Engineer: The target is an MPN domain-containing protein from Paenibacillus: MGIEGSPFVSHGCSSRTERAELSAETRSQLLDACQSAYPEEACGVLAGDLPGPAANQADGVVRVTAVYPIRNTASDTAAAFSFHPQDWINTLYRIQKNRQSLVGIYHSHPVQPAFPSEADHQGMQFGSAASYWIISLADRACPVIQPYRWENRAFHPLVLA

The starting design is a 75-residue minibinder: MNKKRDLEDIRDILDFIFLEILQLILELFKASGLPPKDFSKTMFAFYFIFRSFLDYIERNIEDYDYKNNKKKKKK

How does it sit?

Analyst: All structures and changes in binding here are predictions, not measurements. Binder helix 1 lies along a target helix, with F16, L19, L22, Q23 and L26 covering target P85, Q86, I89, L92, Y93 and Q96. Binder D12 forms a salt bridge with target R99. From helix 2, F44, Y47 and F48 meet a hydrophobic patch of target F83, W88, L102 and I105.

Engineer: Can L19→Y with L26→V be regarded as beneficial for engaging the target?

Analyst: No, the pair is predicted to be detrimental. Tyrosine hydrogen-bonds to target N90 and still meets Y93, but gives up leucine's contacts with L92 and Q96. Valine keeps target I89 while losing P85 and Q86. The binder shifts and its D12 salt bridge breaks. Either mutation could be responsible.

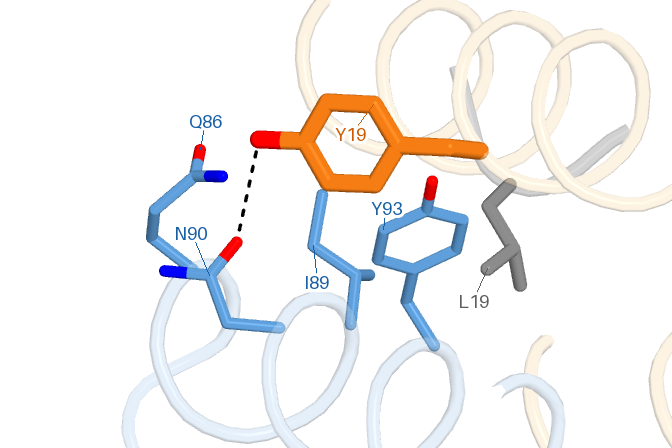
L19→Y near target I89, N90 and Y93, with the old binder overlaid on the new pose (old side chain gray, new orange, target blue). Throughout, dashed lines are the polar contacts of just the one model drawn; the discussion ignores those that don't recur across predictions.

Engineer: Would a variant with L19→I and F44→V outcompete the parent sequence?

Analyst: Yes, it is predicted to, and it becomes the parent sequence. I19 keeps target L92 and Y93 but drops Q96, while V44 keeps F83 and W88 but drops I105. Compact hydrophobic side chains may seat the helices more comfortably, though the contacts alone don't explain the gain.

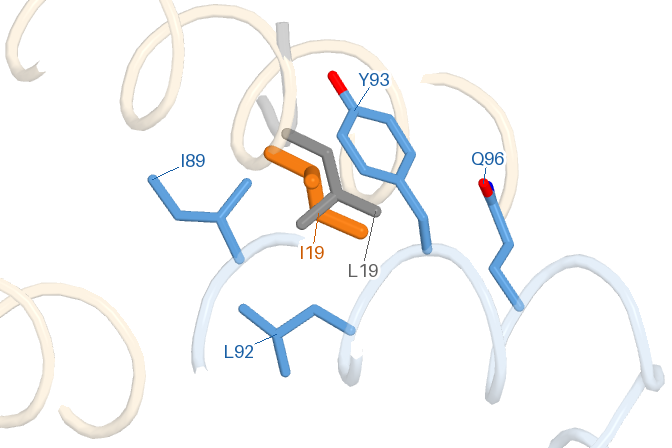
L19→I beside target L92, Y93 and Q96.

Engineer: Could Q23→L with K41→R give a tighter hold?

Analyst: No, the modelled hold is looser. Leucine touches target I89 and Y93 but cannot make glutamine's hydrogen bond to Q86. Binder position 41 goes from grazing target F81 to making no lasting contact. The missing hydrogen bond is a plausible cause.

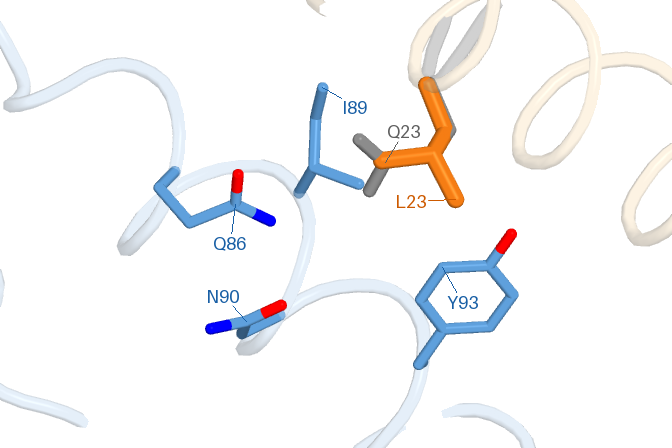
Q23→L beside target Q86, I89 and Y93.

Engineer: Is F39→M, on helix 2, tolerated without loss of affinity?

Analyst: Yes, predicted affinity even improves, so M39 is carried forward. Both side chains rest against target P85. Flexible methionine may fit around the proline better than a rigid ring does.

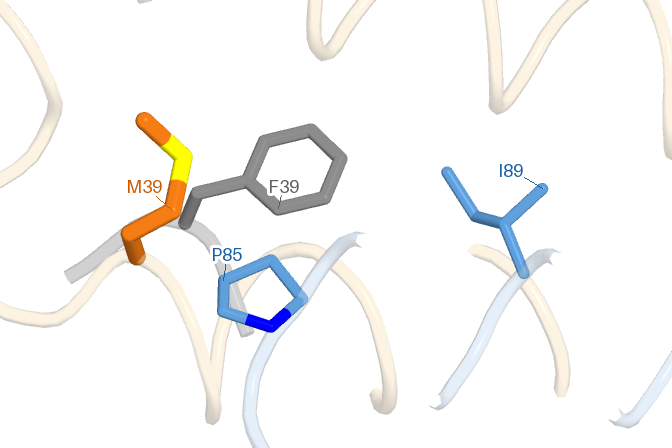
F39→M beside target P85 and I89.

Engineer: Is L22→E with L26→I beneficial?

Analyst: No, it is computed to be detrimental. E22 keeps target I89 and adds a hydrogen bond to W88, but placing a charge against a hydrophobic surface probably costs more than that repays. I26 retains target P85 and I89 but loses Q86, as valine did.

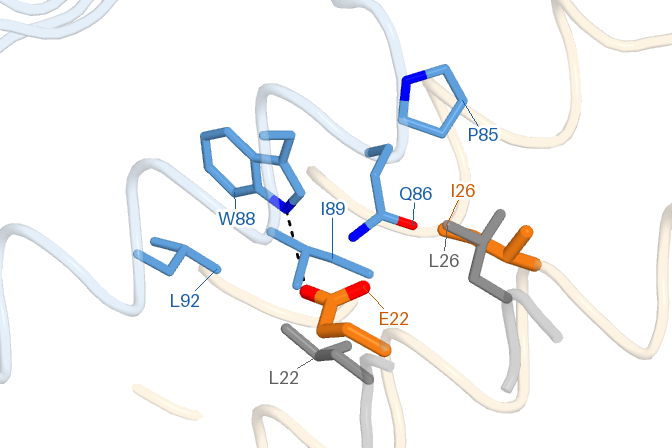
L22→E and L26→I near target P85, Q86, W88 and I89.

Engineer: Would F16→L with L26→Y outcompete the parent sequence?

Analyst: Plausibly not; the predictions look evenly matched, so the parent sequence stays. L16 keeps target Y93 and loses Q96. Y26 covers target P85, Q86 and I89 just as leucine does, suggesting room for a larger side chain there.

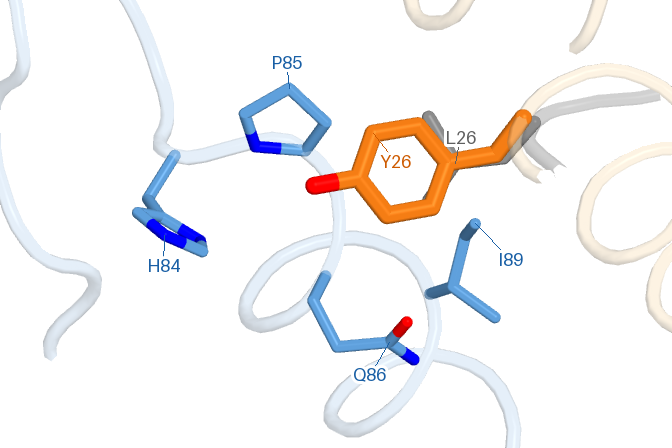
L26→Y beside target P85, Q86 and I89.

Engineer: Could I19→L with Y47→M tighten the hold?

Analyst: No, the predicted hold is far looser. In the parent sequence, I19 meets target L92, Y93 and Q96, and Y47 meets W88 and L92. The variant cannot be placed reliably, so its contacts are uncertain. The starting design accommodates L19, which makes me suspect the loss of the aromatic ring at 47.

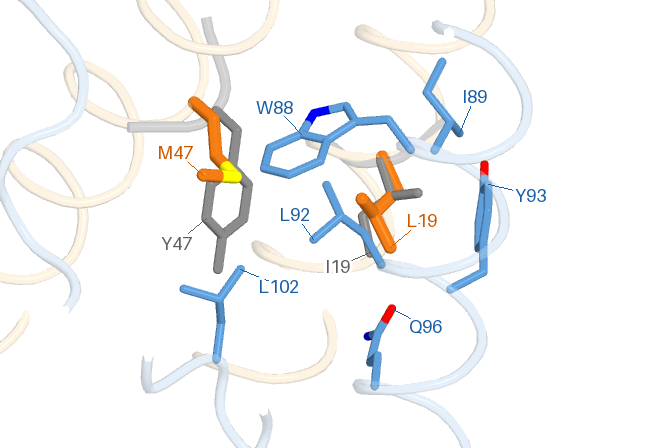
I19→L and Y47→M near target W88, L92 and Y93.

Engineer: Are E58→L and Y66→E tolerated together?

Analyst: Yes, and computed affinity improves, so both enter the parent sequence. Neither helix 2 position touches the target consistently, before or after. Binder Y47 gains a contact with target L102, but any link is indirect and the improvement remains unexplained.

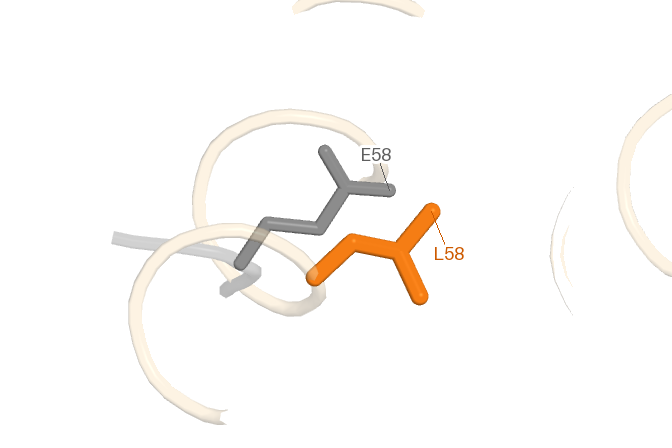
E58→L, with no target residue close enough to be drawn.

Engineer: Can R51→Q with E62→Y be regarded as beneficial?

Analyst: No, the prediction is that it is detrimental. Arginine lies against target P53, which the shorter glutamine only brushes. Binder position 62 stays clear of the target either way, and binder M43 loses a backbone hydrogen bond to target W88.

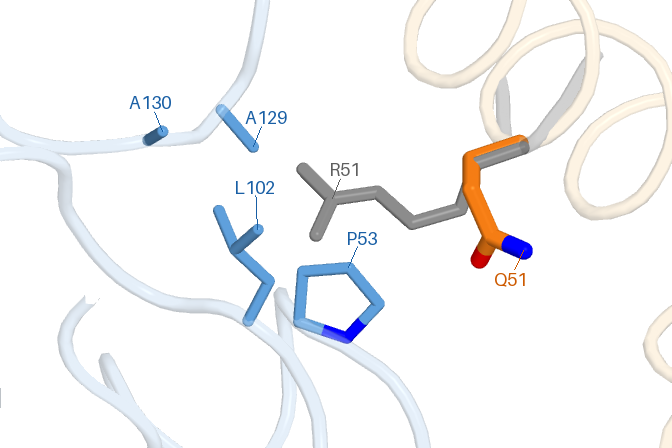
R51→Q near target P53, L102 and A130.

Engineer: Would A45→G with E62→Y outcompete the parent sequence?

Analyst: Plausibly not; they are modelled as evenly matched, and neither mutation is kept. Removing alanine's methyl group nearly eliminates its contact with target F126, while Y62 again stays away. That small contact seems to contribute little.

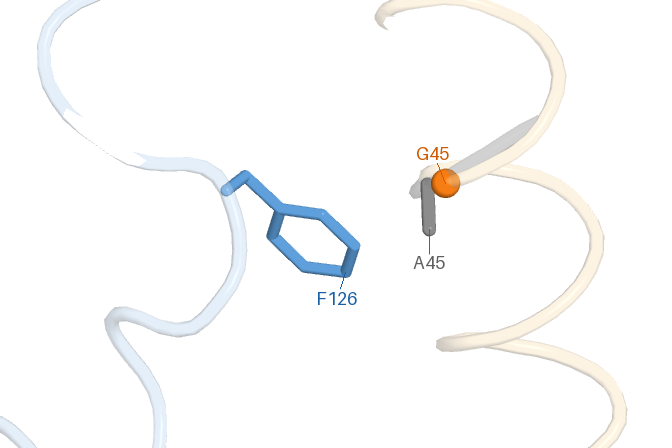
A45→G beside target F126.

Engineer: Could Q23→L with R51→Y give a tighter hold?

Analyst: No, a far looser one is expected. L23 keeps target I89 but again forfeits the Q86 hydrogen bond. Y51 still touches target P53, so touching that proline doesn't guarantee success. Binder F16 and E20 also lose packing against target Q96 and Y93, respectively. The damage can't be divided between the mutations.

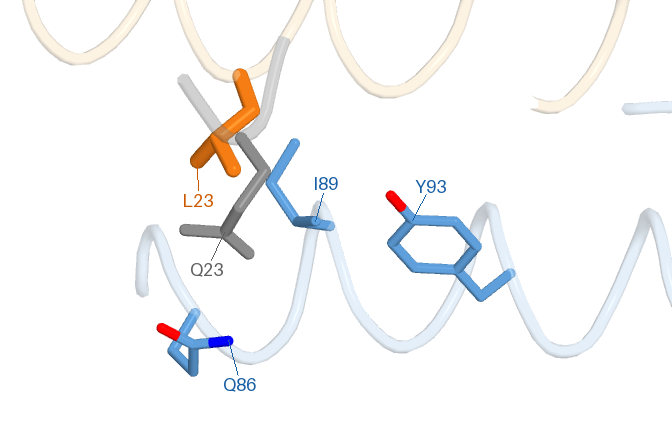
Q23→L beside target Q86, I89 and Y93.

Engineer: Is S40→K with V44→L tolerated without loss of affinity?

Analyst: No, predicted affinity falls sharply. The small serine sits against target S82 and hydrogen-bonds to the backbone of F83. Lysine abandons both, touching P85 and hydrogen-bonding to T73 instead. L44 meets target F83 and W88 as valine does, while binder M39 loses target P85. I infer that the added bulk disturbs a close fit.

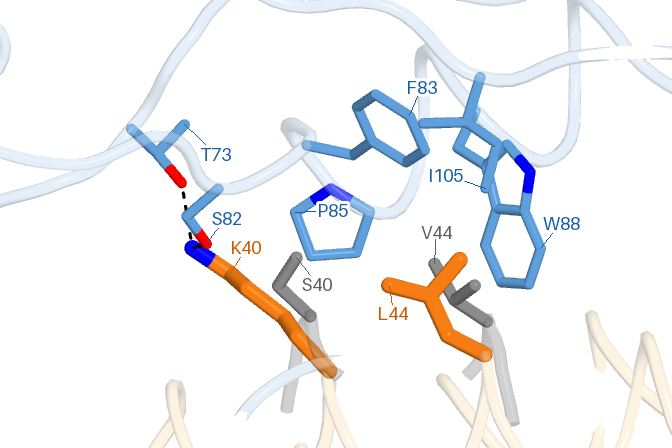
S40→K and V44→L near target T73, F83, P85 and W88.

Engineer: Is Y47→R with R59→L beneficial?

Analyst: No, it is predicted to be strongly detrimental. R47 still reaches target W88 and L92 but loses L102, and it brings a charge into a hydrophobic patch. Binder position 59 is away from the interface in both designs. Like the methionine round, this points to a preference for tyrosine's ring, although neither round isolates it.

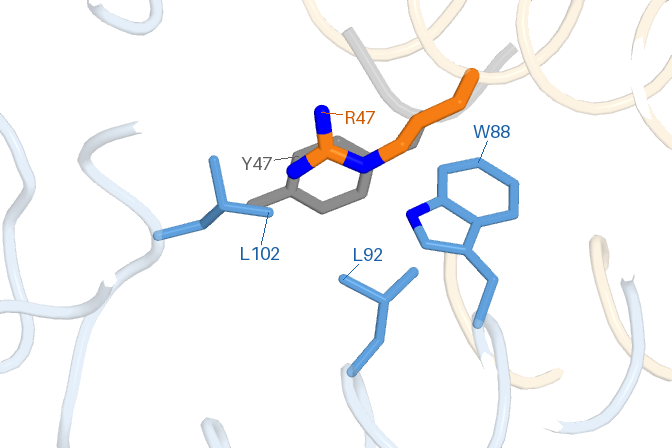
Y47→R beside target W88, L92 and L102.

Engineer: Would E8→D with I19→Y outcompete the parent sequence?

Analyst: No, by the predictions it would lose. Either acid at binder position 8 only skims target R99. Y19 keeps target Y93 but trades L92 and Q96 for I89, and binder F16 loses Y93 and Q96. Both rounds with Y19 shift the binder, suggesting that the ring is too bulky here.

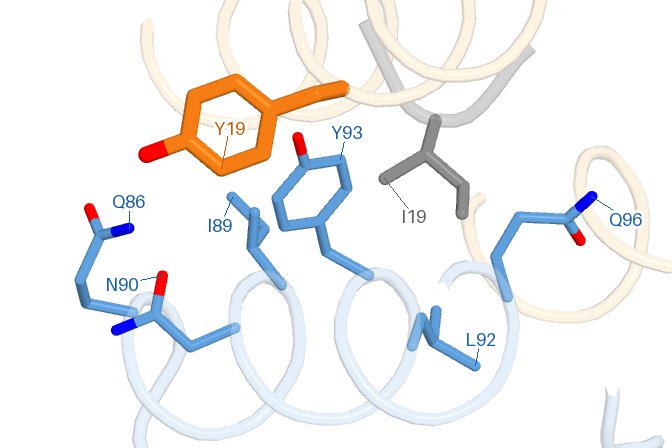
I19→Y near target I89, L92, Y93 and Q96.

Engineer: Could I49→W with R51→H tighten the hold?

Analyst: No, the computed hold loosens. Binder position 49 makes no regular contact with either side chain. Histidine fails to reach target P53, and binder Y47 loses target L102. Every replacement of R51 so far has come in a losing pair, though for no obvious common reason.

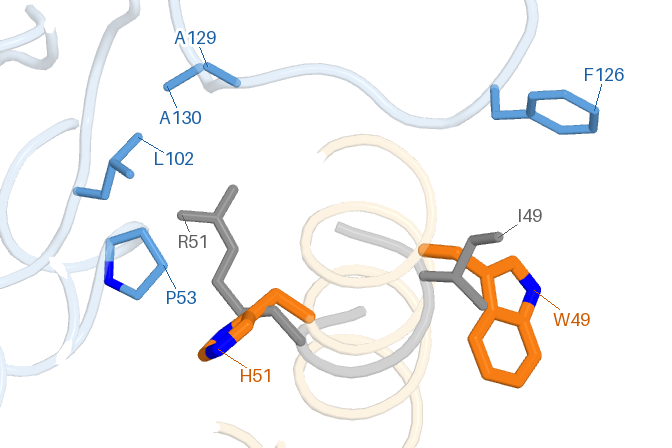
R51→H and I49→W near target P53, L102 and F126.

Engineer: Is Q23→V with F48→Q tolerated?

Analyst: No, modelled affinity is lost. Valine keeps target I89 but cannot hydrogen-bond to Q86. F48 spans target L102, I105, S128 and A130, whereas polar glutamine meets only A129, and the binder shifts. Both losses could matter.

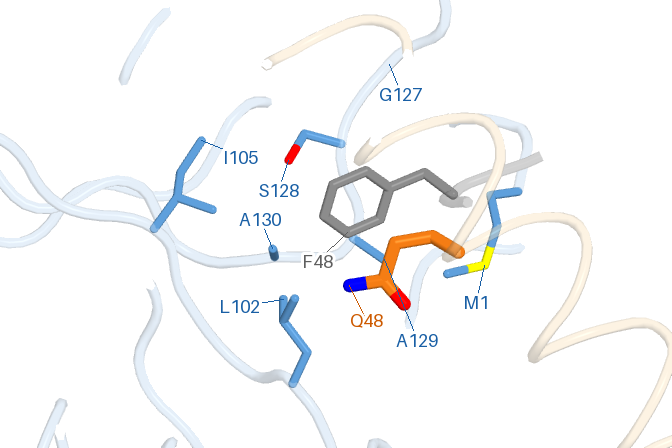
F48→Q near target L102, I105, A129 and A130.

Engineer: Can E62→Y alone be regarded as beneficial?

Analyst: No, it is predicted to be inconsequential and isn't kept. Neither side chain engages the target, although binder F48 loses target A130. This suggests that R51→Q caused the earlier loss when the two were paired.

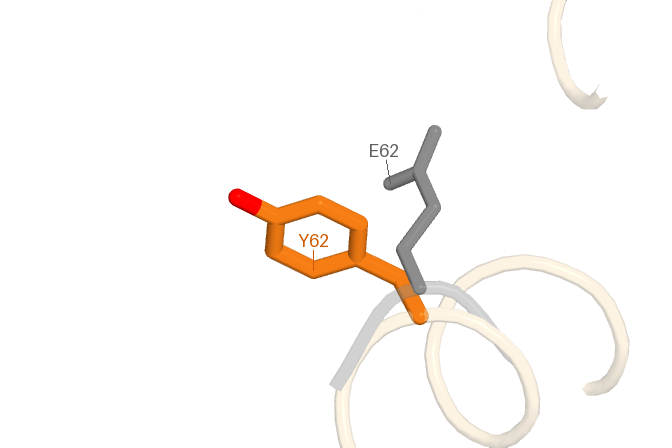
E62→Y, with no target residue near enough to be drawn.

Engineer: Would R11→Q outcompete the parent sequence?

Analyst: Plausibly not; their predicted binding is about equal, so R11 stays. Arginine grazes target P51 and G52, and glutamine grazes only P51. This helix 1 position appears peripheral.

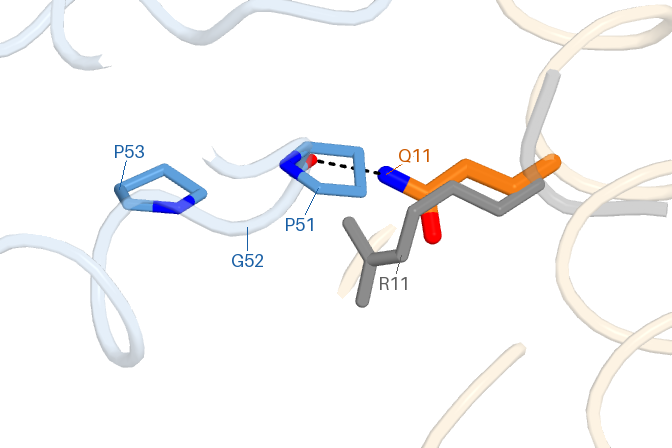
R11→Q near target P51, G52 and P53.

Engineer: Could K41→D with D55→E give a tighter hold?

Analyst: Yes, a tighter hold is predicted, and both are kept. Binder position 41 remains marginal, brushing target S82 instead of G123. Glutamate's extra methylene turns a glancing touch on target P53 into real packing. Binder P36 and M43 also gain target P85, and M43 gains I89, though some other contacts go. The better coverage may explain the gain, but neither mutation can be credited alone.

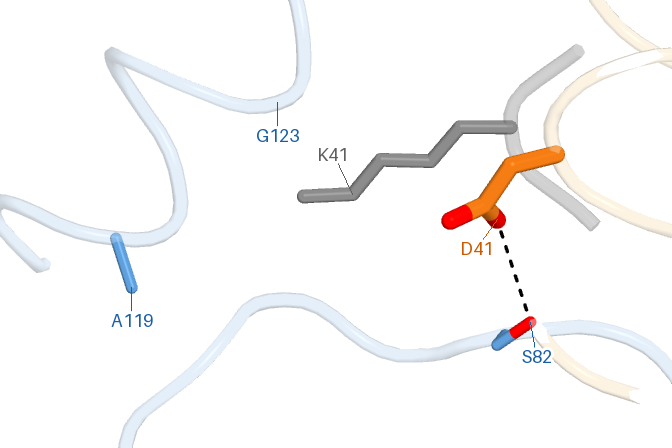
K41→D near target S82, A119 and G123.

Engineer: Which design is best overall?

Analyst: The one from that round: MNKKRDLEDIRDILDFIFIEILQLILELFKASGLPPKDMSDTMVAFYFIFRSFLEYILRNIEDYDEKNNKKKKKK

It carries L19→I, F39→M, K41→D, F44→V, D55→E, E58→L and Y66→E. Its modelled interface is confident, and it is predicted to bind far better than the start.

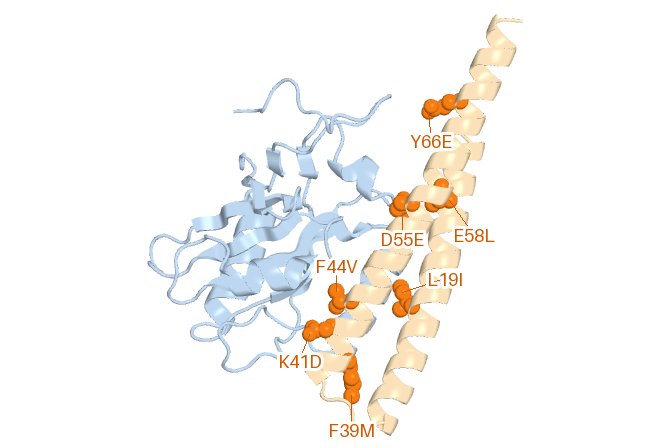
The final complex, with the target pale blue, the binder pale orange and side chains that differ from the start as orange spheres.

Engineer: So what does this target want from a binder?

Analyst: The predictions favor hydrophobic coverage of its helix from P85 to Q96 and the neighboring patch, with a few well-placed hydrogen bonds. On binder helix 1, that means compact I19 against target L92 and Y93, L22 against I89, and Q23 hydrogen-bonding to Q86. Position 26 does best with a side chain that also reaches Q86.

On helix 2, they favor flexible M39 at target P85, small S40 bonding to the F83 backbone, and compact V44 against F83 and W88. Aromatic Y47 and F48 cover the hydrophobic patch, while long R51 and E55 flank target P53.

They disfavor tyrosine at binder position 19, charges at 22 and 47, added bulk at 40 and 44, and replacing Q23, Y47, F48 or R51. Most of that evidence comes from paired mutations, so the individual preferences remain inferences.